# Engineering a nanobody against a RING-type domain-containing protein

The surface covered by the nanobody lay on a RING-type domain-containing protein from Bacteroidota. It took in one face of a helix, several strands and the neighboring loops, with a mixture of charged and nonpolar side chains.

Target sequence: MSQKFVECGQHGKQEMALICTHLAHSVSGDTPLGFHEHDEGDMGRPDAWCDQCNMVLDKAETEDELDEWFTSCDHKIVCVNCWDEVKIQNINTSDE

Starting nanobody: EVQLVESGGGLVQAGGSLRLSCVASGITYIIRFMAWYRQPPGNERDWVATILNDQIVYADSVKGRFTVSRDNAKNTLYLQMNSLEPEDTATYYCWDYIRNIWGQGTLVTVSS

Folding the sequences together gives this model.
Amino acid sequence: MSQKFVECGQHGKQEMALICTHLAHSVSGDTPLGFHEHDEGDMGRPDAWCDQCNMVLDKAETEDELDEWFTSCDHKIVCVNCWDEVKIQNINTSDE
Amino acid sequence: EVQLVESGGGLVQAGGSLRLSCVASGITYIIRFMAWYRQPPGNERDWVATILNDQIVYADSVKGRFTVSRDNAKNTLYLQMNSLEPEDTATYYCWDYIRNIWGQGTLVTVSS
């Protein structure tokens, strides 16, 4: 599989990564949203989502419920550098 | 059972155009996260383009020549291919990221 690239306004041409809509709209300085990751794709980083999206995932038991969860996260394509920044902004320090 | 079926491939001269279709069937289905890939003869499968909701991203090799669109009423993803080159010769596949399913492919041959 070839690498997938996106043009990022801040970081130029970078590999693609996938984050939930809540992480994509998170603001530096606000309360961290939590950060969960799992590598099931061929993106430049593991797929990632916030604590709120993870609570929904924890309740999903069937394959259809997992598909619905993925859709409900309303994922956004970002660059891998944006992914790294979002991780730093949203790691829940109380879980460390 | 959900299936993806590509169509629209064929033989075309360099500089020509083709439009590929990928029809999702089996259940009521809303296309949200799909991709086009292609496999040139004797080579690995290469990424062509991805559509996620309103975001569309293209490989550099096809940017400006290929356009992805969808018609959710028909559960159909399209790939409009213009200014075709012999290097575009490949079997083209659509892929549904959410369900991790592939179509069977449609062959595009571009002659010089």
């Amino acid at each position: 599989m070839s690498q997938k690239f996106v043009e990022c306004g801040q970081h130029g041409k970078q590999e693609m990564a996938l984050i939930c809509t809540h992480l994509a709209h998170s603001v530096s300085g606000d309360t961290p949203l939590g950060f969960h990751e799992h590598d099931e794709g061929d993106m430049g980083r593991p797929d990632a989502w916030c604590d709120q999206c993870n609570m929904v995932l924890d309740k999903a038991e069937t394959e259809d419920e997992l598909d619905e969860w993925f859709t409900s996260c309303d994922h956004k394509i970002v660059c891998v550098n944006c992914w790294d920044e979002v991780k730093i902004q949203n790691i829940n320090t109380s879980d460390e | 059972e959900v299936q993806l079926v590509e169509s629209g491939g064929g033989l075309v001269q360099a500089g020509g155009s083709l439009r590929l279709s990928c029809v999702a069937s089996g259940i009521t289905y809303i296309i949200r996260f799909m991709a086009w890939y292609r496999q040139p003869p004797g080579n690995e499968r290469d990424w062509v383009a991805t559509i996620l909701n309103d975001q569309i991203v293209y490989a550099d090799s096809v940017k400006g020549r290929f356009t992805v669109s969808r018609d959710n009423a028909k559960n159909t993803l399209y790939l409009q291919m213009n200014s075709l080159e012999p290097e575009d010769t490949a079997t083209y596949y659509c892929w549904d990221y959410i369900r991790n399913i592939w179509g069977q492919g449609t062959l595009v041959t571009v002659s010089s």

Residues were numbered sequentially along each chain, not by an antibody scheme. Of the nanobody's three binding loops, CDR1 and CDR3 met the target helix around Asp67, Phe70 and Thr71, and CDR3 also reached target Leu18 and Asp47. CDR2 followed the target from Asp74 to Ile77, while the framework rested near target Lys4, Lys13 and Met16.

All structures and effects on binding were computed, so they are plausible estimates rather than measurements. Each variant was made from, and compared with, the best design so far, called the template. Swaps always refer to nanobody residues.

1. F33L, in CDR1, left predicted affinity about the same. The phenylalanine had rested against target Leu18, Met43 and Phe70, whereas the smaller leucine reached only Phe70, and binder Tyr97 lost its own contact with that ring. An aromatic side chain thus seemed dispensable here. The starting design remained the template.

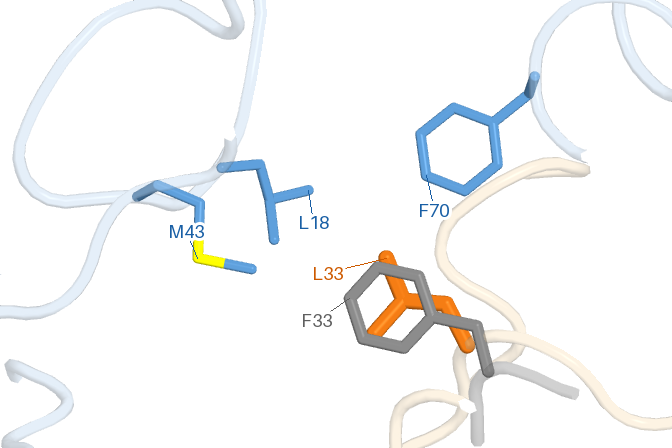
The F33L swap beside target Leu18, Met43 and Phe70, with the old side chain in gray, the new one in orange and target residues in blue. The close-ups each come from a single predicted structure, whose polar contacts are dashed; only those that persist from model to model count as bonds in the text.

2. A variant combining F33K, T50M in CDR2 and I98H in CDR3 was predicted to bind worse. Lysine traded the nonpolar contacts of binder Phe33 for hydrogen bonds to target His75 and the backbone of Phe70 and Cys73. Methionine reached target Lys4 and Met43, histidine kept Phe70 but lost Asp67, and the nanobody shifted on the surface. Placing a charge in a greasy site may have been costly, but the swaps were judged together, and all were dropped.

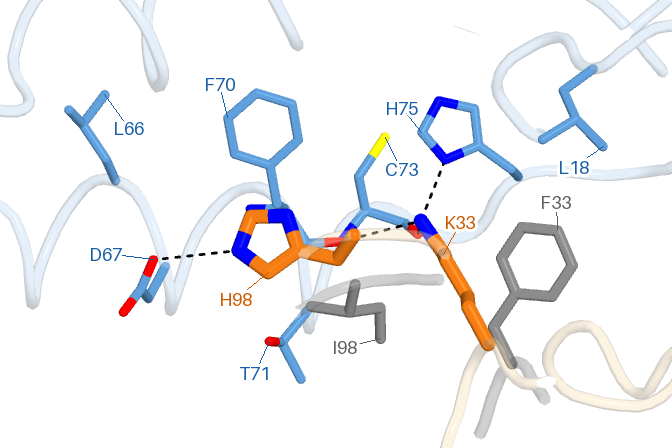
F33K and I98H near target Leu18, Asp67, Phe70, Cys73 and His75.

3. T50M alone was neither favored nor disfavored by the calculation. Threonine had only grazed target Met16 and Ile77, while the longer methionine lay against Lys4, Met16 and Met43. Nearby, hydrogen bonding to target Ser2 passed from binder Trp47 to Asp46, and binder Val57 lost target Val6. Filling more space brought no evident net benefit, and the template stood.

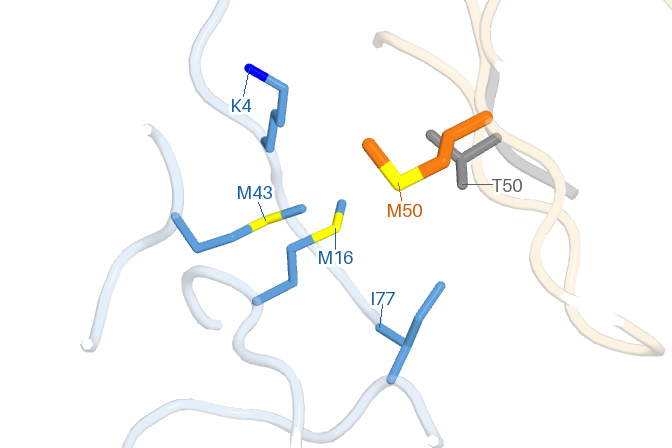
T50M among target Lys4, Met16, Met43 and Ile77.

4. With Y97R, in CDR3, predicted affinity increased greatly. Tyrosine had touched target Leu18 and Phe70 and hydrogen-bonded to Asp47. Arginine instead lay along target Glu40 and Asp42 and formed salt bridges with Asp42 and Asp47. Its positive guanidinium group, able to engage several carboxylates at once, probably suited this acidic patch better than a neutral hydroxyl did. This variant became the template.

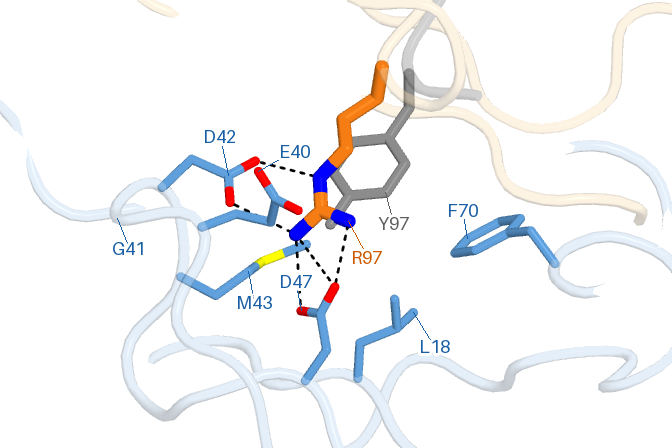
Y97R with target Leu18, Glu40, Asp42, Asp47 and Phe70.

5. The neighboring swap I98R was favored by the calculation. Like isoleucine, arginine leaned on target Asp67 and Phe70, but it added salt bridges to Glu63 and Asp67. Its hydrocarbon stem apparently preserved the packing while its tip paired with acids about a helical turn apart. Binder Arg32 also gained a hydrogen bond to target Thr71, and binder Leu52 reached target Phe70. The template now carried Y97R and I98R.

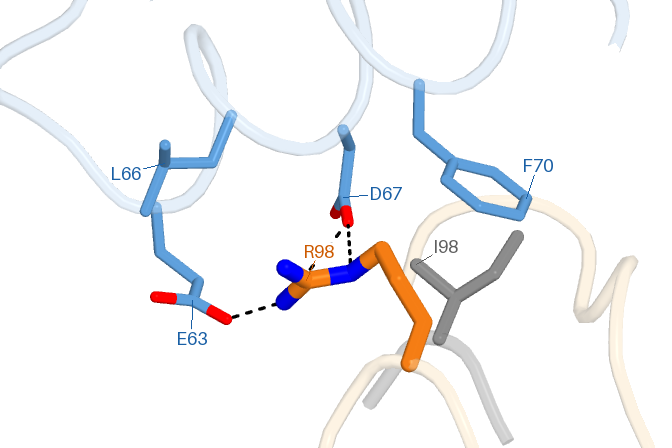
I98R beside target Glu63, Leu66, Asp67 and Phe70.

6. Together, Y29R and F33W in CDR1 and L52H in CDR2 sharply decreased predicted affinity. Arginine formed salt bridges with target Asp64 and Asp67, which tyrosine had merely touched. However, tryptophan lost target Met43 and Phe70, histidine lost Leu18, Phe70 and Lys76, and binder Trp47 and Thr50 parted from target Met16. The lost packing may have outweighed the new charge pairs, and the variant was discarded.

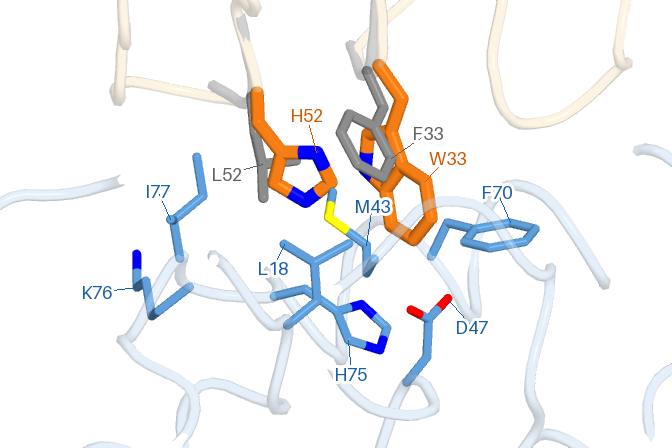
L52H and F33W amid target Leu18, Met43, Phe70, His75, Lys76 and Ile77.

7. The combination of Y29F, T50V and R98K was disfavored by the calculation. Phenylalanine made no lasting contact where tyrosine had met target Asp64 and Asp67, and valine touched target Lys4 in place of Met16. Lysine kept the salt bridge to target Asp67 but lost Glu63 and Phe70. Charge alone therefore did not reproduce arginine's contacts, although this swap's share of the decline was unknown. The template was retained.

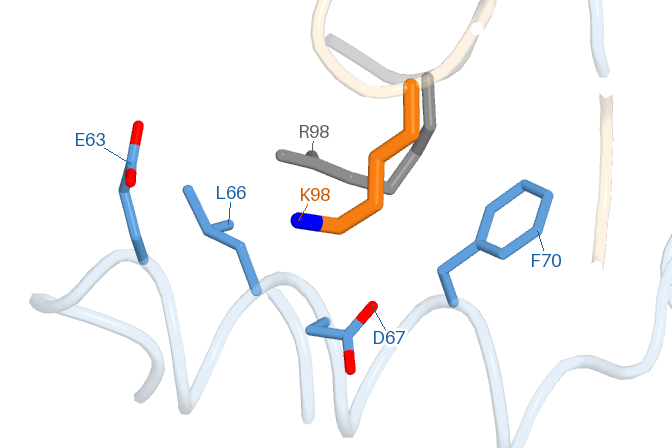
R98K next to target Glu63, Leu66, Asp67 and Phe70.

8. With L52F and Q55M in CDR2, plus R97H, the nanobody was predicted to bind far worse. Phenylalanine kept most of leucine's contacts, but methionine could not replace glutamine's hydrogen bond to the backbone of target Ile77. Histidine, shorter than arginine and mostly neutral, hydrogen-bonded to target Asp47 in place of the salt bridges to Asp42 and Asp47. That loss was a likely contributor, though not isolated here, and none of the swaps was kept.

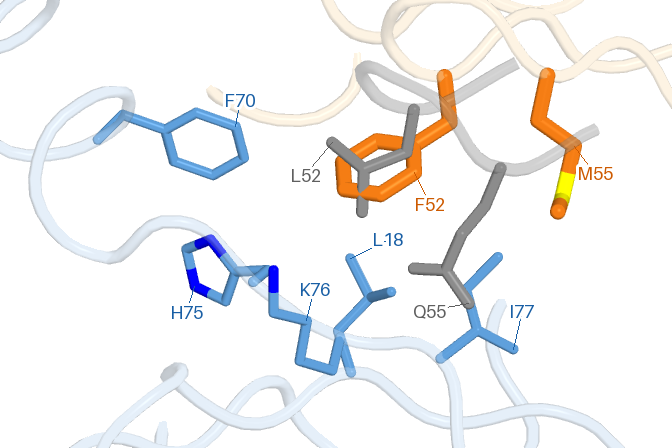
L52F and Q55M with target Leu18, Phe70, His75, Lys76 and Ile77.

9. F33N, N53H in CDR2 and R99S in CDR3 jointly caused a large decrease in predicted affinity. Where binder Asn53 had only brushed the target, histidine touched Phe70, Asp74 and His75 and hydrogen-bonded to the last. Meanwhile, the polar binder Asn33 lost target Leu18 and Met43, serine gave up the salt bridge to target Asp67, and binder Asp54 came close to the like-charged target Asp74. Any of these might have offset the new contacts, and the template stayed unchanged.

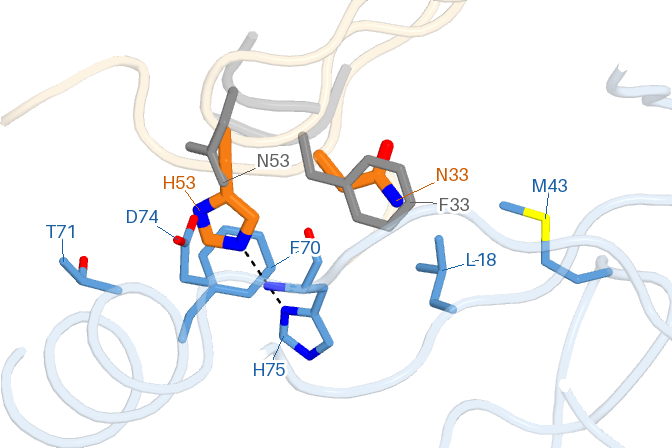
N53H and F33N near target Leu18, Met43, Phe70, Asp74 and His75.

10. The single swap R97F was strongly disfavored by the calculation. The variant could not be placed reliably on the target, so its contacts were uncertain. Phenylalanine offered neither a charge nor a side-chain hydrogen bond to target Asp42 and Asp47, which plausibly explained the result. Arginine was retained.

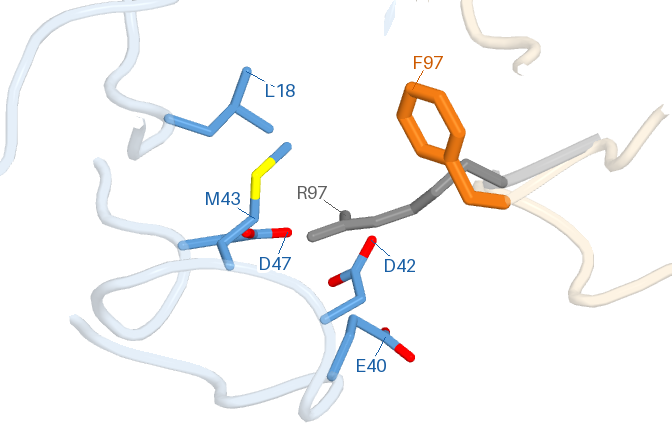
R97F, laid onto the template's pose, with target Glu40, Asp42 and Asp47.

11. Three CDR1 swaps, Y29H, I30Y and F33L, together increased predicted affinity. Histidine kept target Asp67 but lost Asp64, position 30 had no persistent contact before or after, and leucine again kept only target Phe70. Binder Arg98 gained a contact with target Leu66, but these changes did not clearly explain the improvement. F33L had been neutral in the starting design, and no single swap could be credited. All three entered the template.

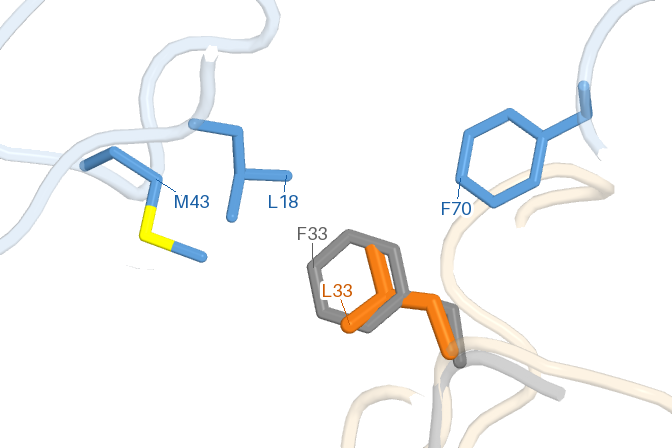
F33L with target Leu18, Met43 and Phe70.

12. The R98L variant was predicted to bind worse than this new template. Leucine still touched target Phe70, but lost the salt bridges to Glu63 and Asp67 and the packing against Leu66 and Asp67. A nonpolar side chain seemed to do only part of arginine's job, and the swap was rejected.

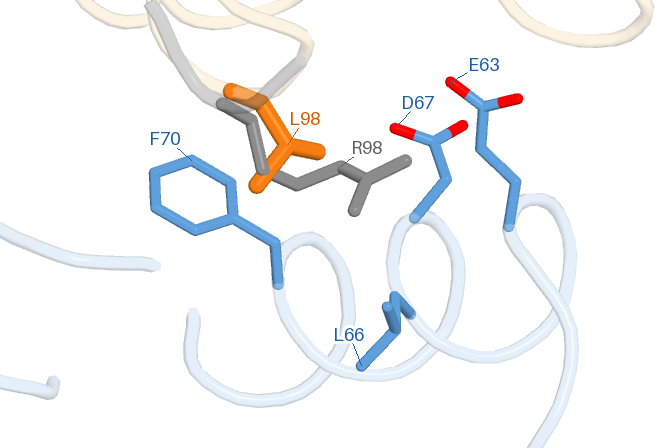
R98L facing target Glu63, Leu66, Asp67 and Phe70.

13. R98I, a return to the starting residue, decreased predicted affinity. Isoleucine likewise held only target Phe70, while binder Arg32 lost that ring and binder Asn53 lost its hydrogen bond to target Asp74. Similar results from two differently branched side chains suggested that charge and reach were what was missing. Arginine stayed.

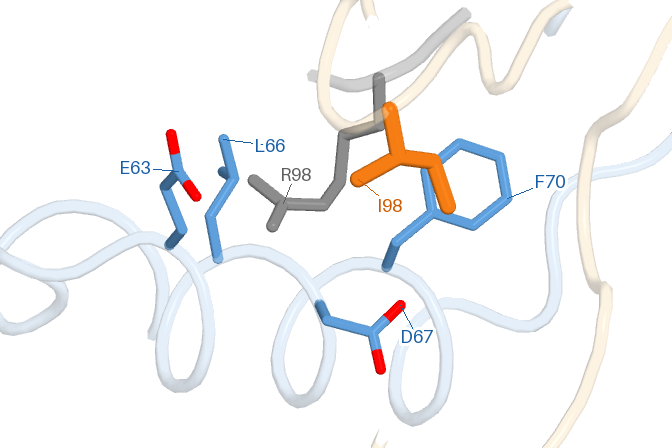
R98I alongside target Glu63, Leu66, Asp67 and Phe70.

14. The reversion R97Y was disfavored by the calculation. Tyrosine hydrogen-bonded to target Asp47 and spread across Leu18, Gly41 and Met43, but the salt bridges to Asp42 and Asp47 disappeared. Broad packing apparently could not replace charge pairing, so the template stood. The penalty was milder than for phenylalanine, perhaps owing to the hydroxyl, although the two were tested in different templates.

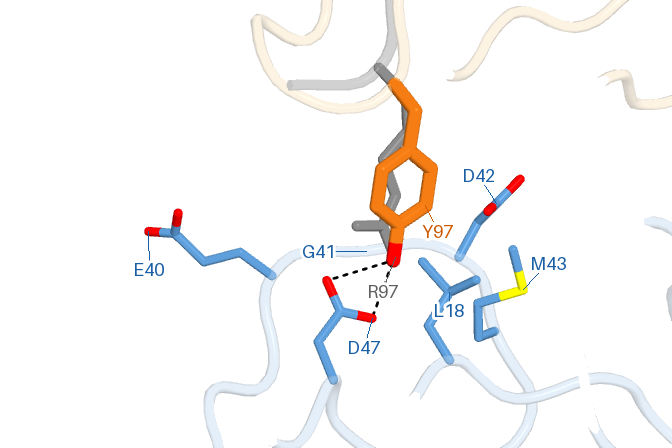
R97Y among target Leu18, Gly41, Asp42, Met43 and Asp47.

15. T28A, in CDR1, made no appreciable difference to predicted affinity. Threonine's hydrogen bond to target Asp64 vanished, and alanine made no stable contact in its place. Such a bond can be worth little when water is able to substitute, as may have happened here. The swap was not adopted.

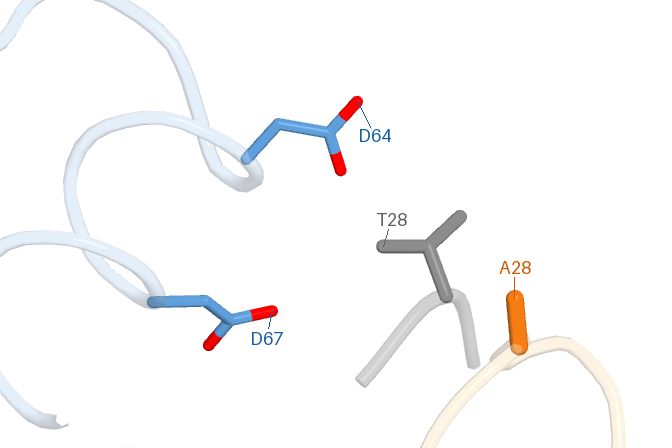
T28A near target Asp64 and Asp67.

16. With T50Y, the nanobody was predicted to bind about as well as before. Threonine had touched only target Met16, whereas tyrosine also reached Lys4 and Met43 and hydrogen-bonded to the side chain and backbone of Asp42. Binder Asp46 additionally engaged target Met1 and Ser2. As with methionine at this position, the contacts did not explain why a larger side chain gained nothing. The template kept threonine.

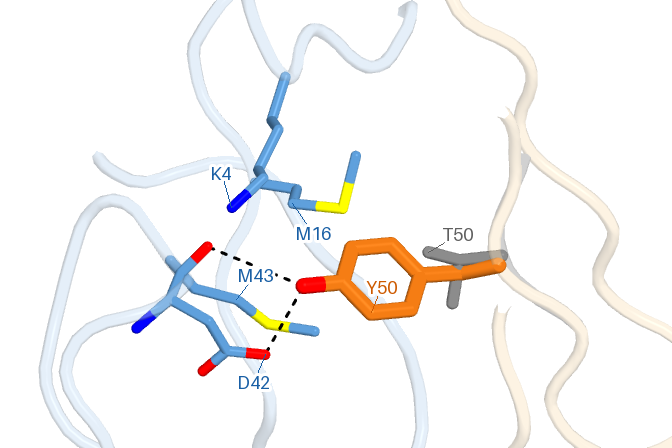
T50Y amid target Lys4, Met16, Asp42 and Met43.

17. L52M was neutral in the calculation. Methionine preserved leucine's contacts with target His75 and Ile77 and exchanged Lys76 for Phe70. The site appeared to accept another nonpolar side chain of similar size, and the template was left as it was.

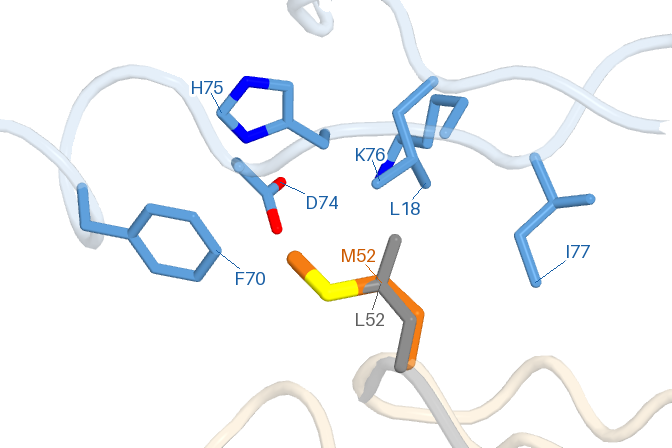
L52M beside target Phe70, His75, Lys76 and Ile77.

18. At the same position, L52D decreased predicted affinity. Aspartate touched target Ile77 but lost His75 and Lys76, and binder Gln55 also parted from target Lys76. A short, charged side chain probably covered this surface poorly and paid a price for shedding water. Leucine was kept.

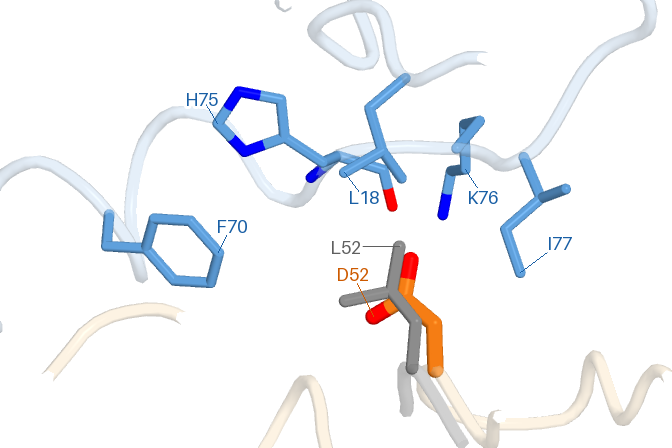
L52D with target Leu18, Phe70, His75, Lys76 and Ile77.

19. A variant carrying D54S in CDR2, R97Y and R98L was predicted to bind far worse. Neither residue at binder position 54 engaged the target consistently. Tyrosine hydrogen-bonded to target Asp47 and leucine rested on Asp67 and Phe70, but the salt bridges of both arginines were gone. Each arginine replacement had been disfavored alone, so their penalties probably accumulated. The variant was set aside.

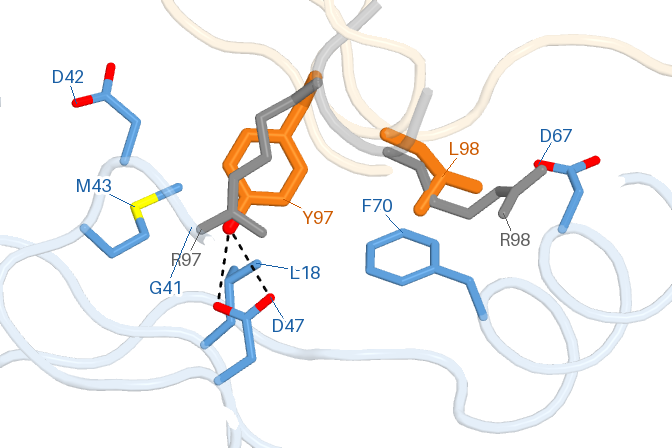
R97Y and R98L with target Leu18, Asp42, Met43, Asp47, Asp67 and Phe70.

The best design overall was variant 11, which carried Y29H, I30Y, F33L, Y97R and I98R. It was predicted to bind far better than the starting nanobody, and its interface was modelled with confidence.

Final nanobody: EVQLVESGGGLVQAGGSLRLSCVASGITHYIRLMAWYRQPPGNERDWVATILNDQIVYADSVKGRFTVSRDNAKNTLYLQMNSLEPEDTATYYCWDRRRNIWGQGTLVTVSS

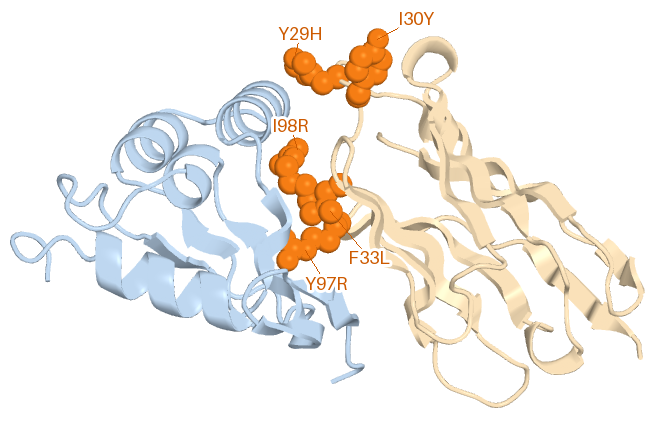
The whole final complex, with the target in pale blue, the nanobody in pale orange and side chains that differ from the start as orange spheres.

Against this target, the predictions most clearly favored arginine at two CDR3 positions. Binder Arg97 paired with target Asp42 and Asp47, while binder Arg98 spanned target Glu63 and Asp67 and lay against Leu66 and Phe70. Beside them, the calculations favored moderately sized nonpolar side chains: leucine or phenylalanine at binder position 33, against target Phe70, and leucine or methionine at position 52, against target His75 and Ile77. Binder His29 and Tyr30 were favored only as a set with Leu33.

The salt bridge from binder Arg99 to target Asp67 and the hydrogen bond from binder Gln55 to the backbone of target Ile77 seemed prudent to keep, although neither was tested alone. The framework residues facing target Lys4, Lys13 and Met16 were never varied, and the single swaps at binder positions 28 and 50 mattered little. The predictions argued against uncharged residues at positions 97 and 98 and aspartate at 52, and, from combined swaps only, against lysine, asparagine or tryptophan at 33. They favored matching the target's acidic patches while keeping nonpolar contact with the surface beside them, and gave little reward for simply adding contacts.